# Mutating an antibody Fv against an Arm DNA-binding domain

The surface covered by this antibody Fv was a stretch of β-strands and adjoining loops, where exposed aromatic and methionine side chains lay among several positive charges. It belonged to an Arm DNA-binding domain-containing protein from Bacteroidales, and the sequence used may be just one domain of that protein.

Target: MSTTVNVVCYKSKVLKNNESPLMIRVCKDWKMKYQSLGISILPKYWDFKANKPTSKCPNKEYTERLIAEKVKVYTDKVIGFKSQEKNLQQLL

Starting design: VH: QVQLKQSGPGLVQPSQSLSITCTVSGFSLTKAFIHWVRQSPGKGLEWLGVIDSKGKKRYNTPFTSRLSINKDNSKSQVFFKMNSLQSNDTAIYYCARSESSIFGYFDYWGQGTLVTVSA VL: DILLTQSPVILSVSPGERVSFSCRASQSIIETIHWYQQRTNGSPRLLIKYVYITVSGIPSRFSGSGSGTDFTLSINSVESEDIADYYCQQNQDGPFTFGAGTKLELK

This is the structural model for those sequences.
């Protein structure tokens, strides 16, 4: 099975600024693993059905670009290690 | 409209093989995963295995030696085969879909196929 | 394997009452708990995915909550069409597992 990657908001964890962390969810070998993207959002500004910021999110376009940048950094590491396969599990 | 339709009920003699065809419509097998789940009084709902959008398979450990899942994308069919059935394999067998980008929950289910293994 | 324990086995309620279904996991689950309804002679039907996300077409009286090992499905005002068995399911770790179910019946 191929590896799949999604961005999710971990609503159950609330940081000091009342935001919840955004996580990259990776499915590999039928197991889900989570890694923080190092950014957070107020849950009211996250669309949990579409897994993206809502239309009411302040600075929505900047936030979407930041998310895409963080995901790209992660997926570039995964793509590089997929060609060698032996390091993929360490990143997950 | 998404639909999964299974071949009809089966009466199977002990030690025989079970074959079920799940015919899908409203989506492509190249963009979805098809899982098999059975439901019995003794063990309830039990996940048996999956065939992914690229044809790769994963079977639940107890069934690895006797389960085979295959598909034909052009016919929109998934084939379930399980060998060496015994009476405790009597159950309703379902095929169920998950999305290829997010898997492991089952958004559409077949109607179920009752399989009875005679004593 | 992650064991899911549902309680109680049977819930008996009157129409209009609020009801809650419990699902307890043998180890912590971040978000991959899903809920299904199964009516007599029917196939399971996905109600809620990822703890709290209602699937399209599911009435707003259904909701989900929980974290860690404790997860809950709620119906805030039970209707007669809600008579069914309810199951939780996890896919955080293979093999994917289901709870044994809770039967909802009307008094």
């Amino acid at each position: 099975m191929s590896t799949t990657v999604n961005v999710v908001c971990y609503k159950s964890k609330v940081l000091k600024n009342n935001e919840s962390p955004l996580m990259i969810r990776v499915c590999k070998d039928w197991k889900m693993k989570y890694q923080s993207l190092g950014i957070s959002i107020l849950p009211k500004y996250w669309d949990f059905k579409a897994n993206k910021p809502t239309s009411k999110c302040p600075n929505k376009e900047y936030t979407e670009r930041l998310i895409a940048e963080k995901v790209k950094v992660y997926t570039d590491k995964v793509i590089g290690f997929k060609s060698q396969e032996k390091n993929l599990q360490q990143l997950l | 409209q998404v639909q999964l339709k299974q071949s009809g009920p089966g009466l199977v003699q002990p030690s025989q093989s079970l074959s079920i065809t799940c015919t899908v419509s409203g989506f492509s097998l190249t963009k979805a995963f098809i899982h098999w789940v059975r439901q019995s009084p003794g063990k309830g709902l039990e996940w048996l295995g999956v065939i992914d959008s690229k044809g790769k398979k994963r079977y639940n450990t107890p069934f690895t030696s006797r389960l085979s899942i295959n598909k034909d994308n052009s016919k929109s069919q998934v084939f379930f085969k399980m060998n060496s059935l015994q009476s405790n394999d009597t159950a309703i067998y379902y095929c169920a879909r998950s999305e290829s980008s997010i898997f492991g929950y089952f958004d559409y289910w077949g109607q179920g196929t009752l399989v009875t293994v005679s004593a | 394997d992650i064991l899911l324990t549902q309680s109680p086995v049977i819930l008996s309620v009157s129409p209009g009452e609020r009801v809650s279904f419990s699902c307890r996991a043998s180890q912590s689950i971040i978000e991959t708990i899903h809920w299904y309804q199964q009516r007599t002679n029917g196939s399971p039907r996905l109600l809620i995915k990822y703890v709290y996300i209602t699937v399209s077409g599911i009435p707003s009286r259904f909701s989900g909550s929980g974290s860690g090992t404790d997860f809950t499905l709620s119906i805030n005002s039970v209707e007669s069409e809600d008579i069914a068995d309810y199951y939780c399911q996890q896919n955080q770790d293979g093999p994917f597992t289901f709870g044994a179910g809770t039967k909802l019946e009307l008094k």

All structures and effects came from computational prediction, and none was confirmed by experiment. Antibody residues carry H: or L: for the heavy or light chain, target residues have no prefix, and numbering is sequential along each chain. Each round mutated the template, meaning the best design so far.

## Round 1: F to Y at H:103, I to F at L:53

Mutating F to Y at position H:103 and I to F at position L:53 left predicted binding about the same. H:Y103 kept C27 and W30, and traded contact with M1 for a hydrogen bond to the W30 backbone. L:F53 kept F48 but lost K49, while L:Y52 gained a hydrogen bond to S12. Gains and losses may have cancelled.

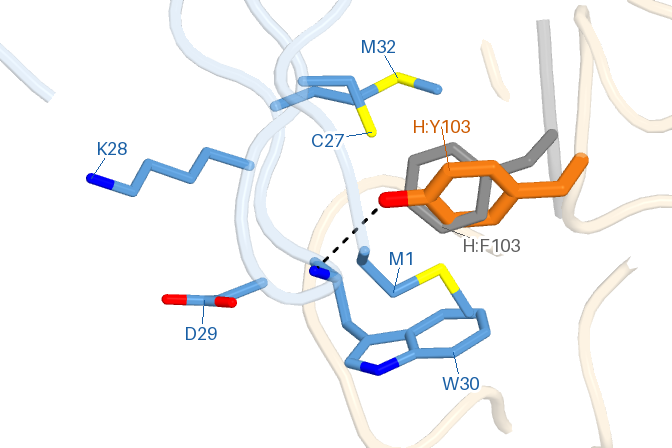
F to Y at H:103 near M1, C27 and W30, with the old side chain gray, the new one orange and target residues blue. Here and below, any dashes link polar atoms that lie close in one sampled model; the text goes by what most predictions agree on, which may be fewer bonds.

## Round 2: T to K at L:32, I to V at L:53

With T to K at position L:32 and I to V at position L:53, the design ranked far worse. The original residues had rested against M32 and the F48–K49 loop, respectively, but the variant could not be placed reliably. Repulsion between the lysine and nearby R25 was one possible cause.

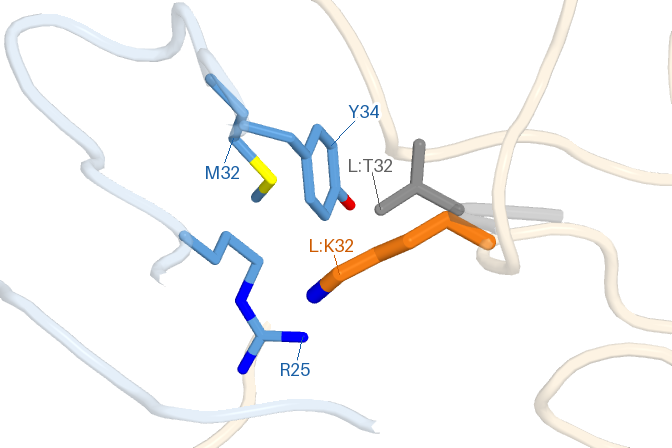
T to K at L:32, with R25, M32 and Y34.

## Round 3: T to D at L:32

T to D at position L:32 was predicted to strengthen binding and entered the template. Threonine had touched M32; aspartate kept that contact, lay against Y34 and hydrogen-bonded to it. A short carboxylate suits a tyrosine hydroxyl, and this apparently outweighed the loss of L:E31's salt bridge to R25 and hydrogen bond to Y34.

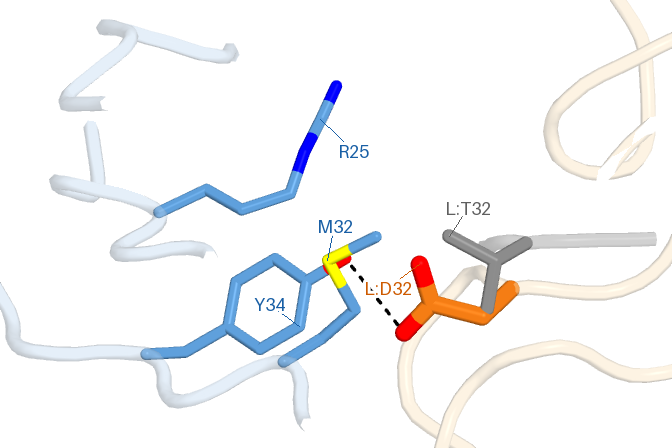
T to D at L:32, with R25, M32 and Y34.

## Round 4: K to N at H:56, F to K at L:96

Together, K to N at position H:56 and F to K at position L:96 were computed to be highly unfavorable. H:K56 had only grazed M1, whereas L:F96 had leaned on W30. No dependable binding arrangement emerged, perhaps because a charge had replaced the tryptophan's aromatic partner.

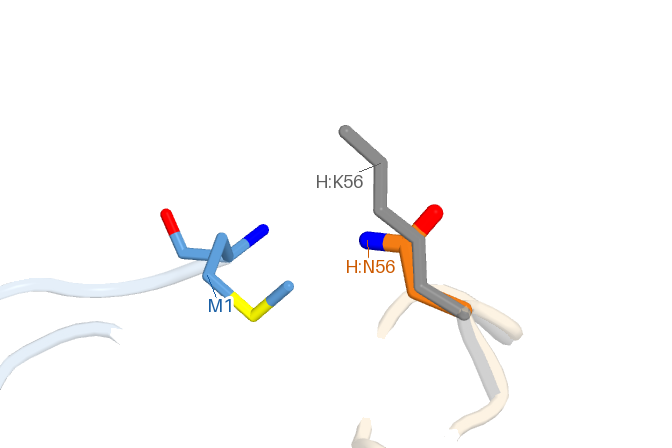
K to N at H:56 near M1, overlaid on the template's pose.

## Round 5: V to Y at H:50, D to F at L:32

The modelled interaction got much weaker after V to Y at position H:50 and D to F at position L:32. H:Y50 exchanged W30 packing for a hydrogen bond to the D29 backbone. L:F32 touched V8, R25 and Y34 but could not preserve aspartate's hydrogen bond. The antibody shifted, possibly to accommodate the rings, and L:Q92 lost its backbone pairing with M32.

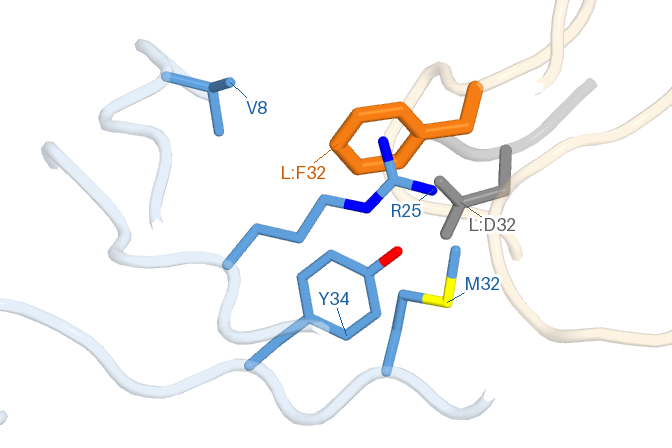
D to F at L:32, with V8, R25, M32 and Y34.

## Round 6: V to M at H:50

V to M at position H:50 ranked level with the template, which stayed in place. Methionine reached M1 instead of valine's partner W30, apparently an even exchange of nonpolar contacts.

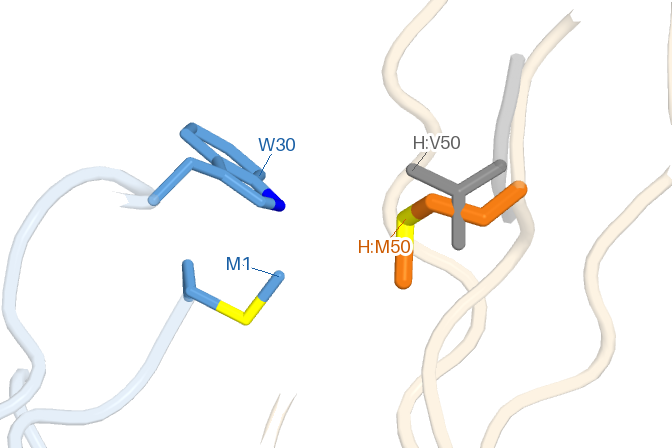
V to M at H:50, with M1 and W30.

## Round 7: S to R at H:100, D to E at L:32

Combining S to R at position H:100 with D to E at position L:32 underperformed badly in silico. Neither residue at H:100 engaged the target steadily. L:E32 retained aspartate's contacts and added a salt bridge to R25, but L:Y50 no longer lay against R25, and L:I53 left F48 and K49. The longer acid may have disturbed its neighbours, although the new arginine could also have contributed.

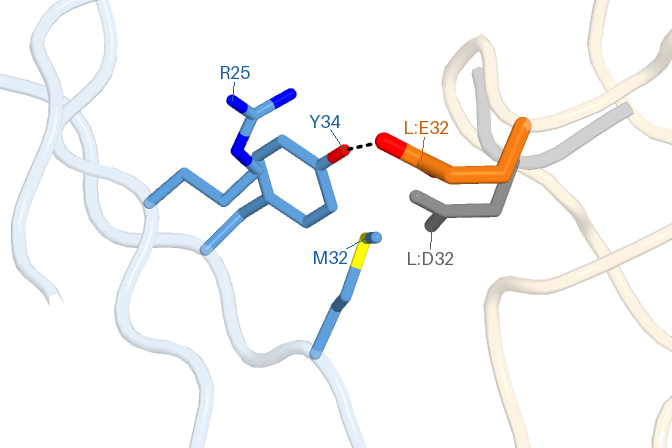
D to E at L:32, with R25, M32 and Y34.

## Round 8: D to I at H:52, Y to F at L:52

D to I at position H:52 with Y to F at position L:52 was computed to be neutral and was not kept. Isoleucine gave up a marginal contact with M1. L:F52 met K11 and F48 as tyrosine had, suggesting that the hydroxyl was dispensable.

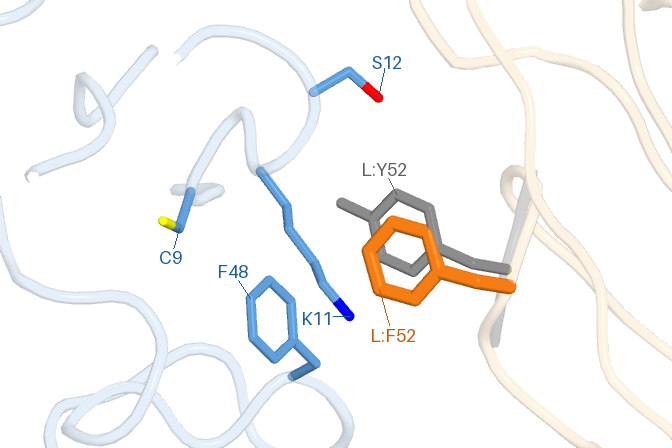
Y to F at L:52, with C9, K11, S12 and F48.

## Round 9: F to P at H:103, I to V at L:53

F to P at position H:103 and I to V at position L:53 outperformed the template in silico, and both were carried forward. Phenylalanine had touched C27 and W30; the compact proline sat against M1 and C27, while H:H35 now reached W30. Valine preserved isoleucine's contacts with F48 and K49. Smaller side chains may have allowed a closer fit, but neither mutation was tested alone.

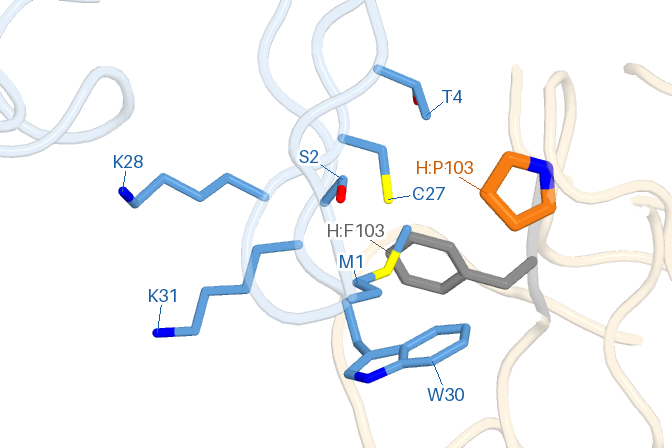
F to P at H:103, with M1, T4, C27 and W30.

## Round 10: Y to K at L:50

Y to K at position L:50 was predicted to weaken binding. Tyrosine had lain against R25, a common pairing of an aromatic ring with arginine. Lysine put a like charge there, probably causing repulsion, and L:V53 lost hold of F48 and K49.

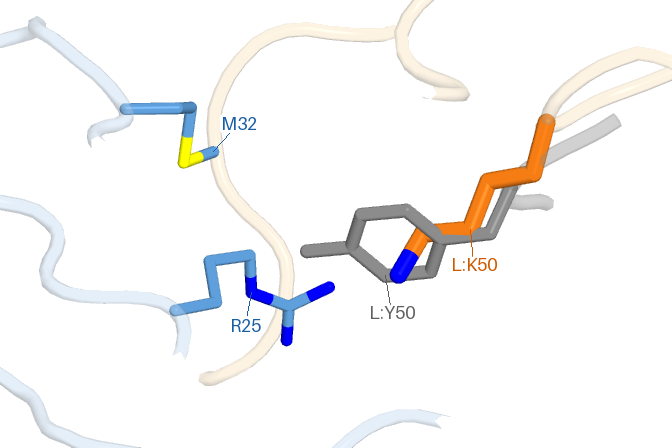
Y to K at L:50, with R25 and M32.

## Round 11: N to Y at L:91, F to Y at L:96

The CDR-L3 pair N to Y at position L:91 and F to Y at position L:96 ranked worse. L:Y91 turned faint contacts with W30 and M32 into packing, but L:Y96 now only brushed W30, and H:H35 lost it. The added bulk may have displaced the tryptophan's existing partners.

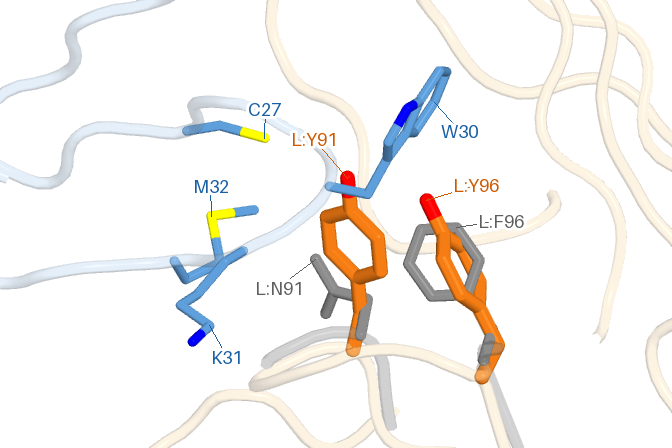
N to Y at L:91 and F to Y at L:96, with W30, K31 and M32.

## Round 12: S to T at H:101, V to Q at L:53

After S to T at position H:101 and V to Q at position L:53, the modelled interaction got weaker. H:T101 lost serine's backbone hydrogen bond to N6, and L:Q53 merely skimmed F48, where valine had engaged both F48 and K49. Either threonine's branching or glutamine's length and polarity could have spoiled the fit.

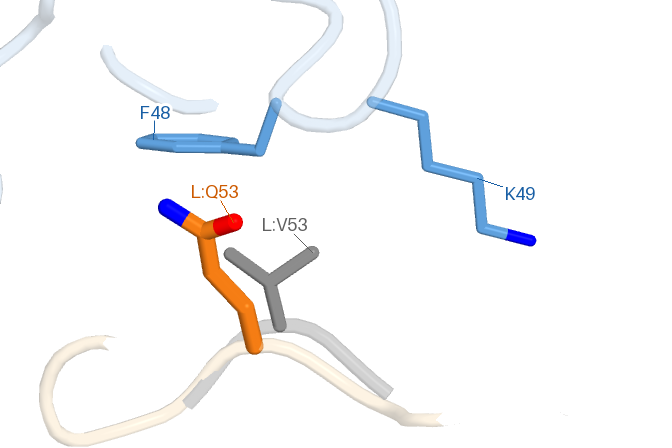
V to Q at L:53, with F48 and K49.

## Round 13: F to H at H:33, Y to H at L:52

F to H at position H:33 and Y to H at position L:52 were computed to be favorable together and joined the template. H:H33 kept W30 but released M1, while L:H52 kept K11 and F48 but lost a hydrogen bond to the C9 backbone. Elsewhere, H:R58 gained a hydrogen bond to the D29 backbone and L:V53 left K49. These contacts did not clearly explain the gain.

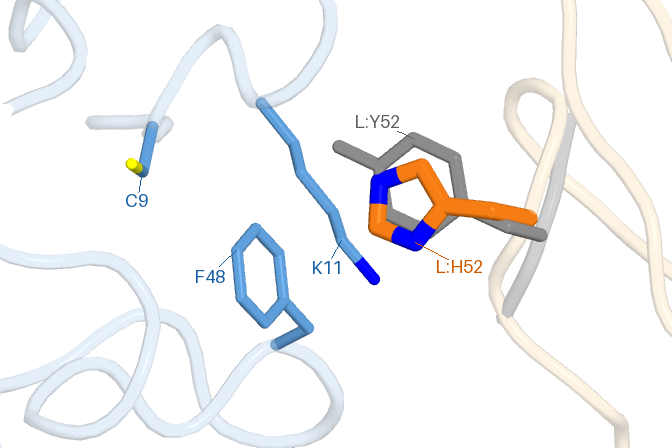
Y to H at L:52, with C9, K11 and F48.

## Round 14: E to Y at L:31, H to M at L:52

A variant carrying E to Y at position L:31 and H to M at position L:52 ranked far worse. L:Y31 met V8 and Y34 instead of glutamate's partner Y10, and L:M52 kept F48 but lost K11. Loosening the grip on the Y10–K11 loop may have cost more than a new salt bridge between L:D32 and R25 returned.

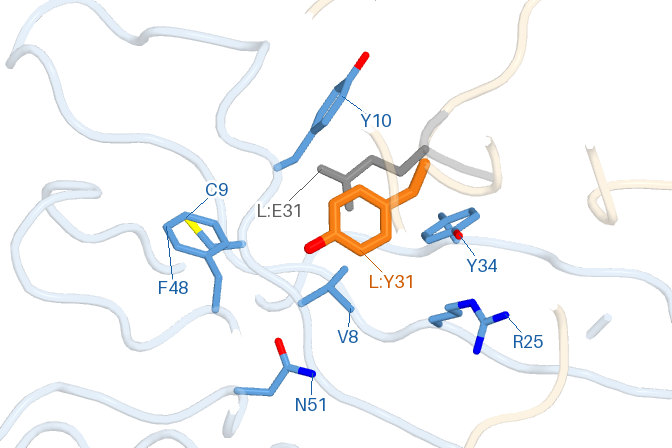
E to Y at L:31, with V8, Y10, R25 and Y34.

## Round 15: D to G at H:52

On its own, D to G at position H:52 underperformed in silico. In this template, unlike that of round 8, the aspartate rested on M1 and hydrogen-bonded to its backbone. Glycine did neither, and H:P103 also lost M1 and T4, suggesting that the aspartate had come to help secure the target's N-terminus.

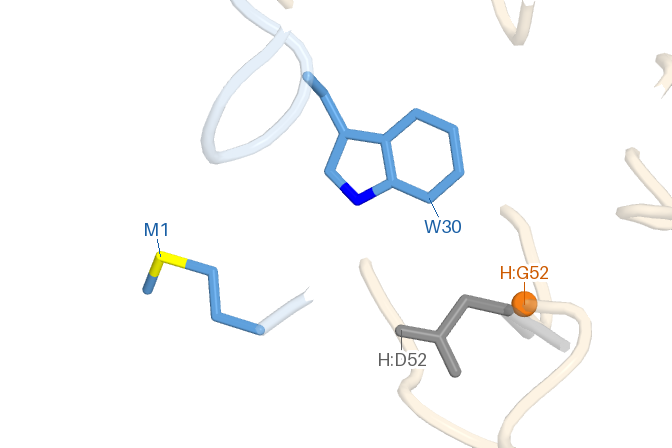
D to G at H:52, with M1 and W30.

## Round 16: Y to H at L:50, D to G at L:93

Predicted binding hardly moved with Y to H at position L:50 and D to G at position L:93, so the template stood. Histidine maintained the ring contact with R25. Glycine gave up aspartate's packing and salt bridge with K31, hinting that these contributed little, unless the histidine compensated.

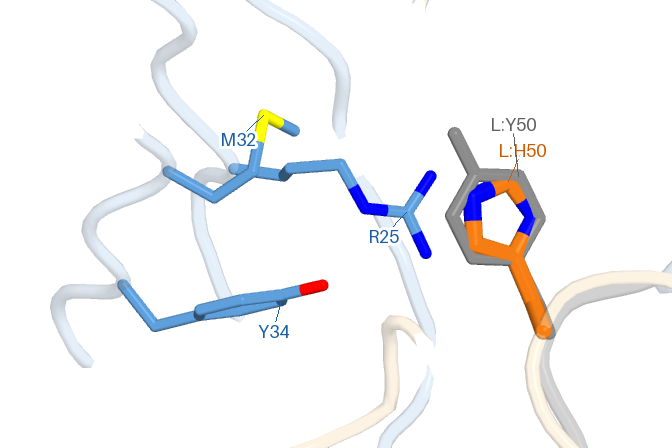
Y to H at L:50, with R25, M32 and Y34.

## Round 17: R to N at H:58, V to A at L:53

R to N at position H:58 plus V to A at position L:53 was predicted to weaken binding. Asparagine still touched W30 but lacked arginine's hydrogen bond to the D29 backbone, and alanine lost valine's contact with F48. Both replacements were probably too short to span those gaps.

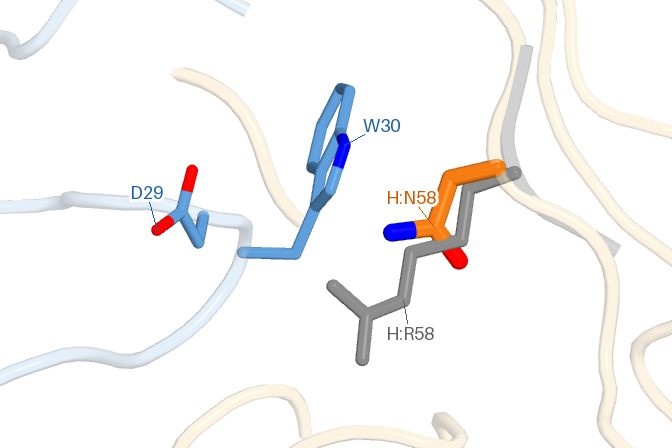
R to N at H:58, with D29 and W30.

## Round 18: S to R at H:101

S to R at position H:101 ranked about the same and was not adopted. The hydrogen bond to N6 persisted, and since it came from the antibody's backbone, the large change in side chain seemingly mattered little.

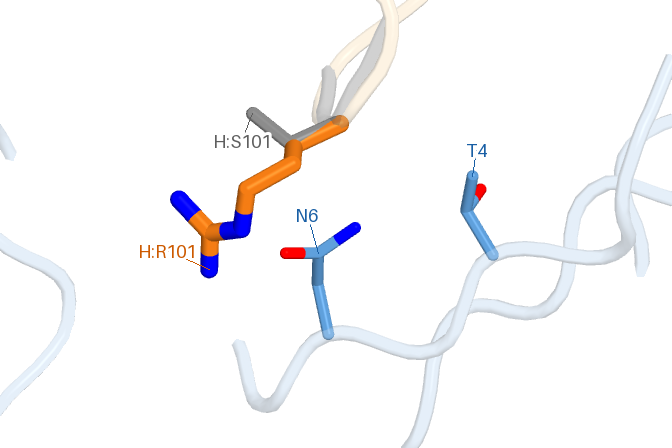
S to R at H:101, with T4 and N6.

## The final design

The best design was the template from round 13, which ranked far better than the start and had a confidently predicted interface. It carried F to H at H:33, F to P at H:103, T to D at L:32, Y to H at L:52 and I to V at L:53.

Final design: VH: QVQLKQSGPGLVQPSQSLSITCTVSGFSLTKAHIHWVRQSPGKGLEWLGVIDSKGKKRYNTPFTSRLSINKDNSKSQVFFKMNSLQSNDTAIYYCARSESSIPGYFDYWGQGTLVTVSA VL: DILLTQSPVILSVSPGERVSFSCRASQSIIEDIHWYQQRTNGSPRLLIKYVHVTVSGIPSRFSGSGSGTDFTLSINSVESEDIADYYCQQNQDGPFTFGAGTKLELK

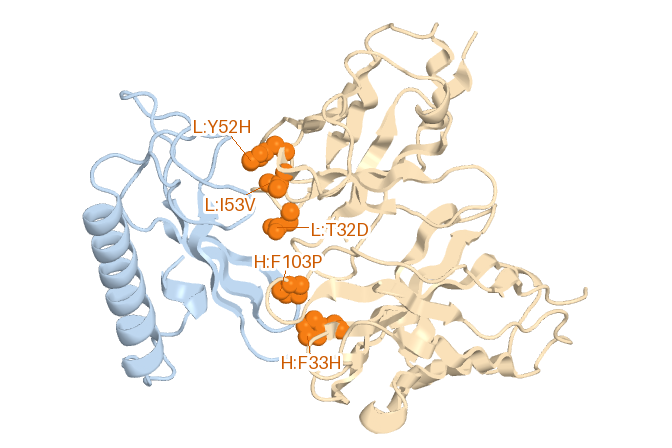
The final complex, with the target pale blue, the antibody pale orange and the mutated side chains as orange spheres.

## What the target wanted from a binder

The predictions favored surrounding W30 with H:H33, H:H35, H:V50, H:R58, H:P103 and L:F96. Beside this cluster, they favored hydrogen bonds from an aspartate at H:52 to M1, a long arginine at H:58 to D29, and the H:101 backbone to N6.

On the light chain, the clearest preference was a short acid at L:32 against M32 and Y34, alongside the backbone pairing of L:Q92 with M32. The better-ranked designs also had a ring at L:50 against R25, another at L:52 against K11 and F48, glutamate at L:31 beside Y10, and a nonpolar side chain at L:53 large enough to reach F48.

The predictions argued against lysine beside R25 and glycine at H:52. Less certainly, because the mutations came in pairs, they disfavored longer or bulkier residues at L:32, a charge at L:96 and crowding around W30. A new salt bridge to R25 never came with a predicted improvement, so preserving the existing fit appeared more valuable than adding that charge pair.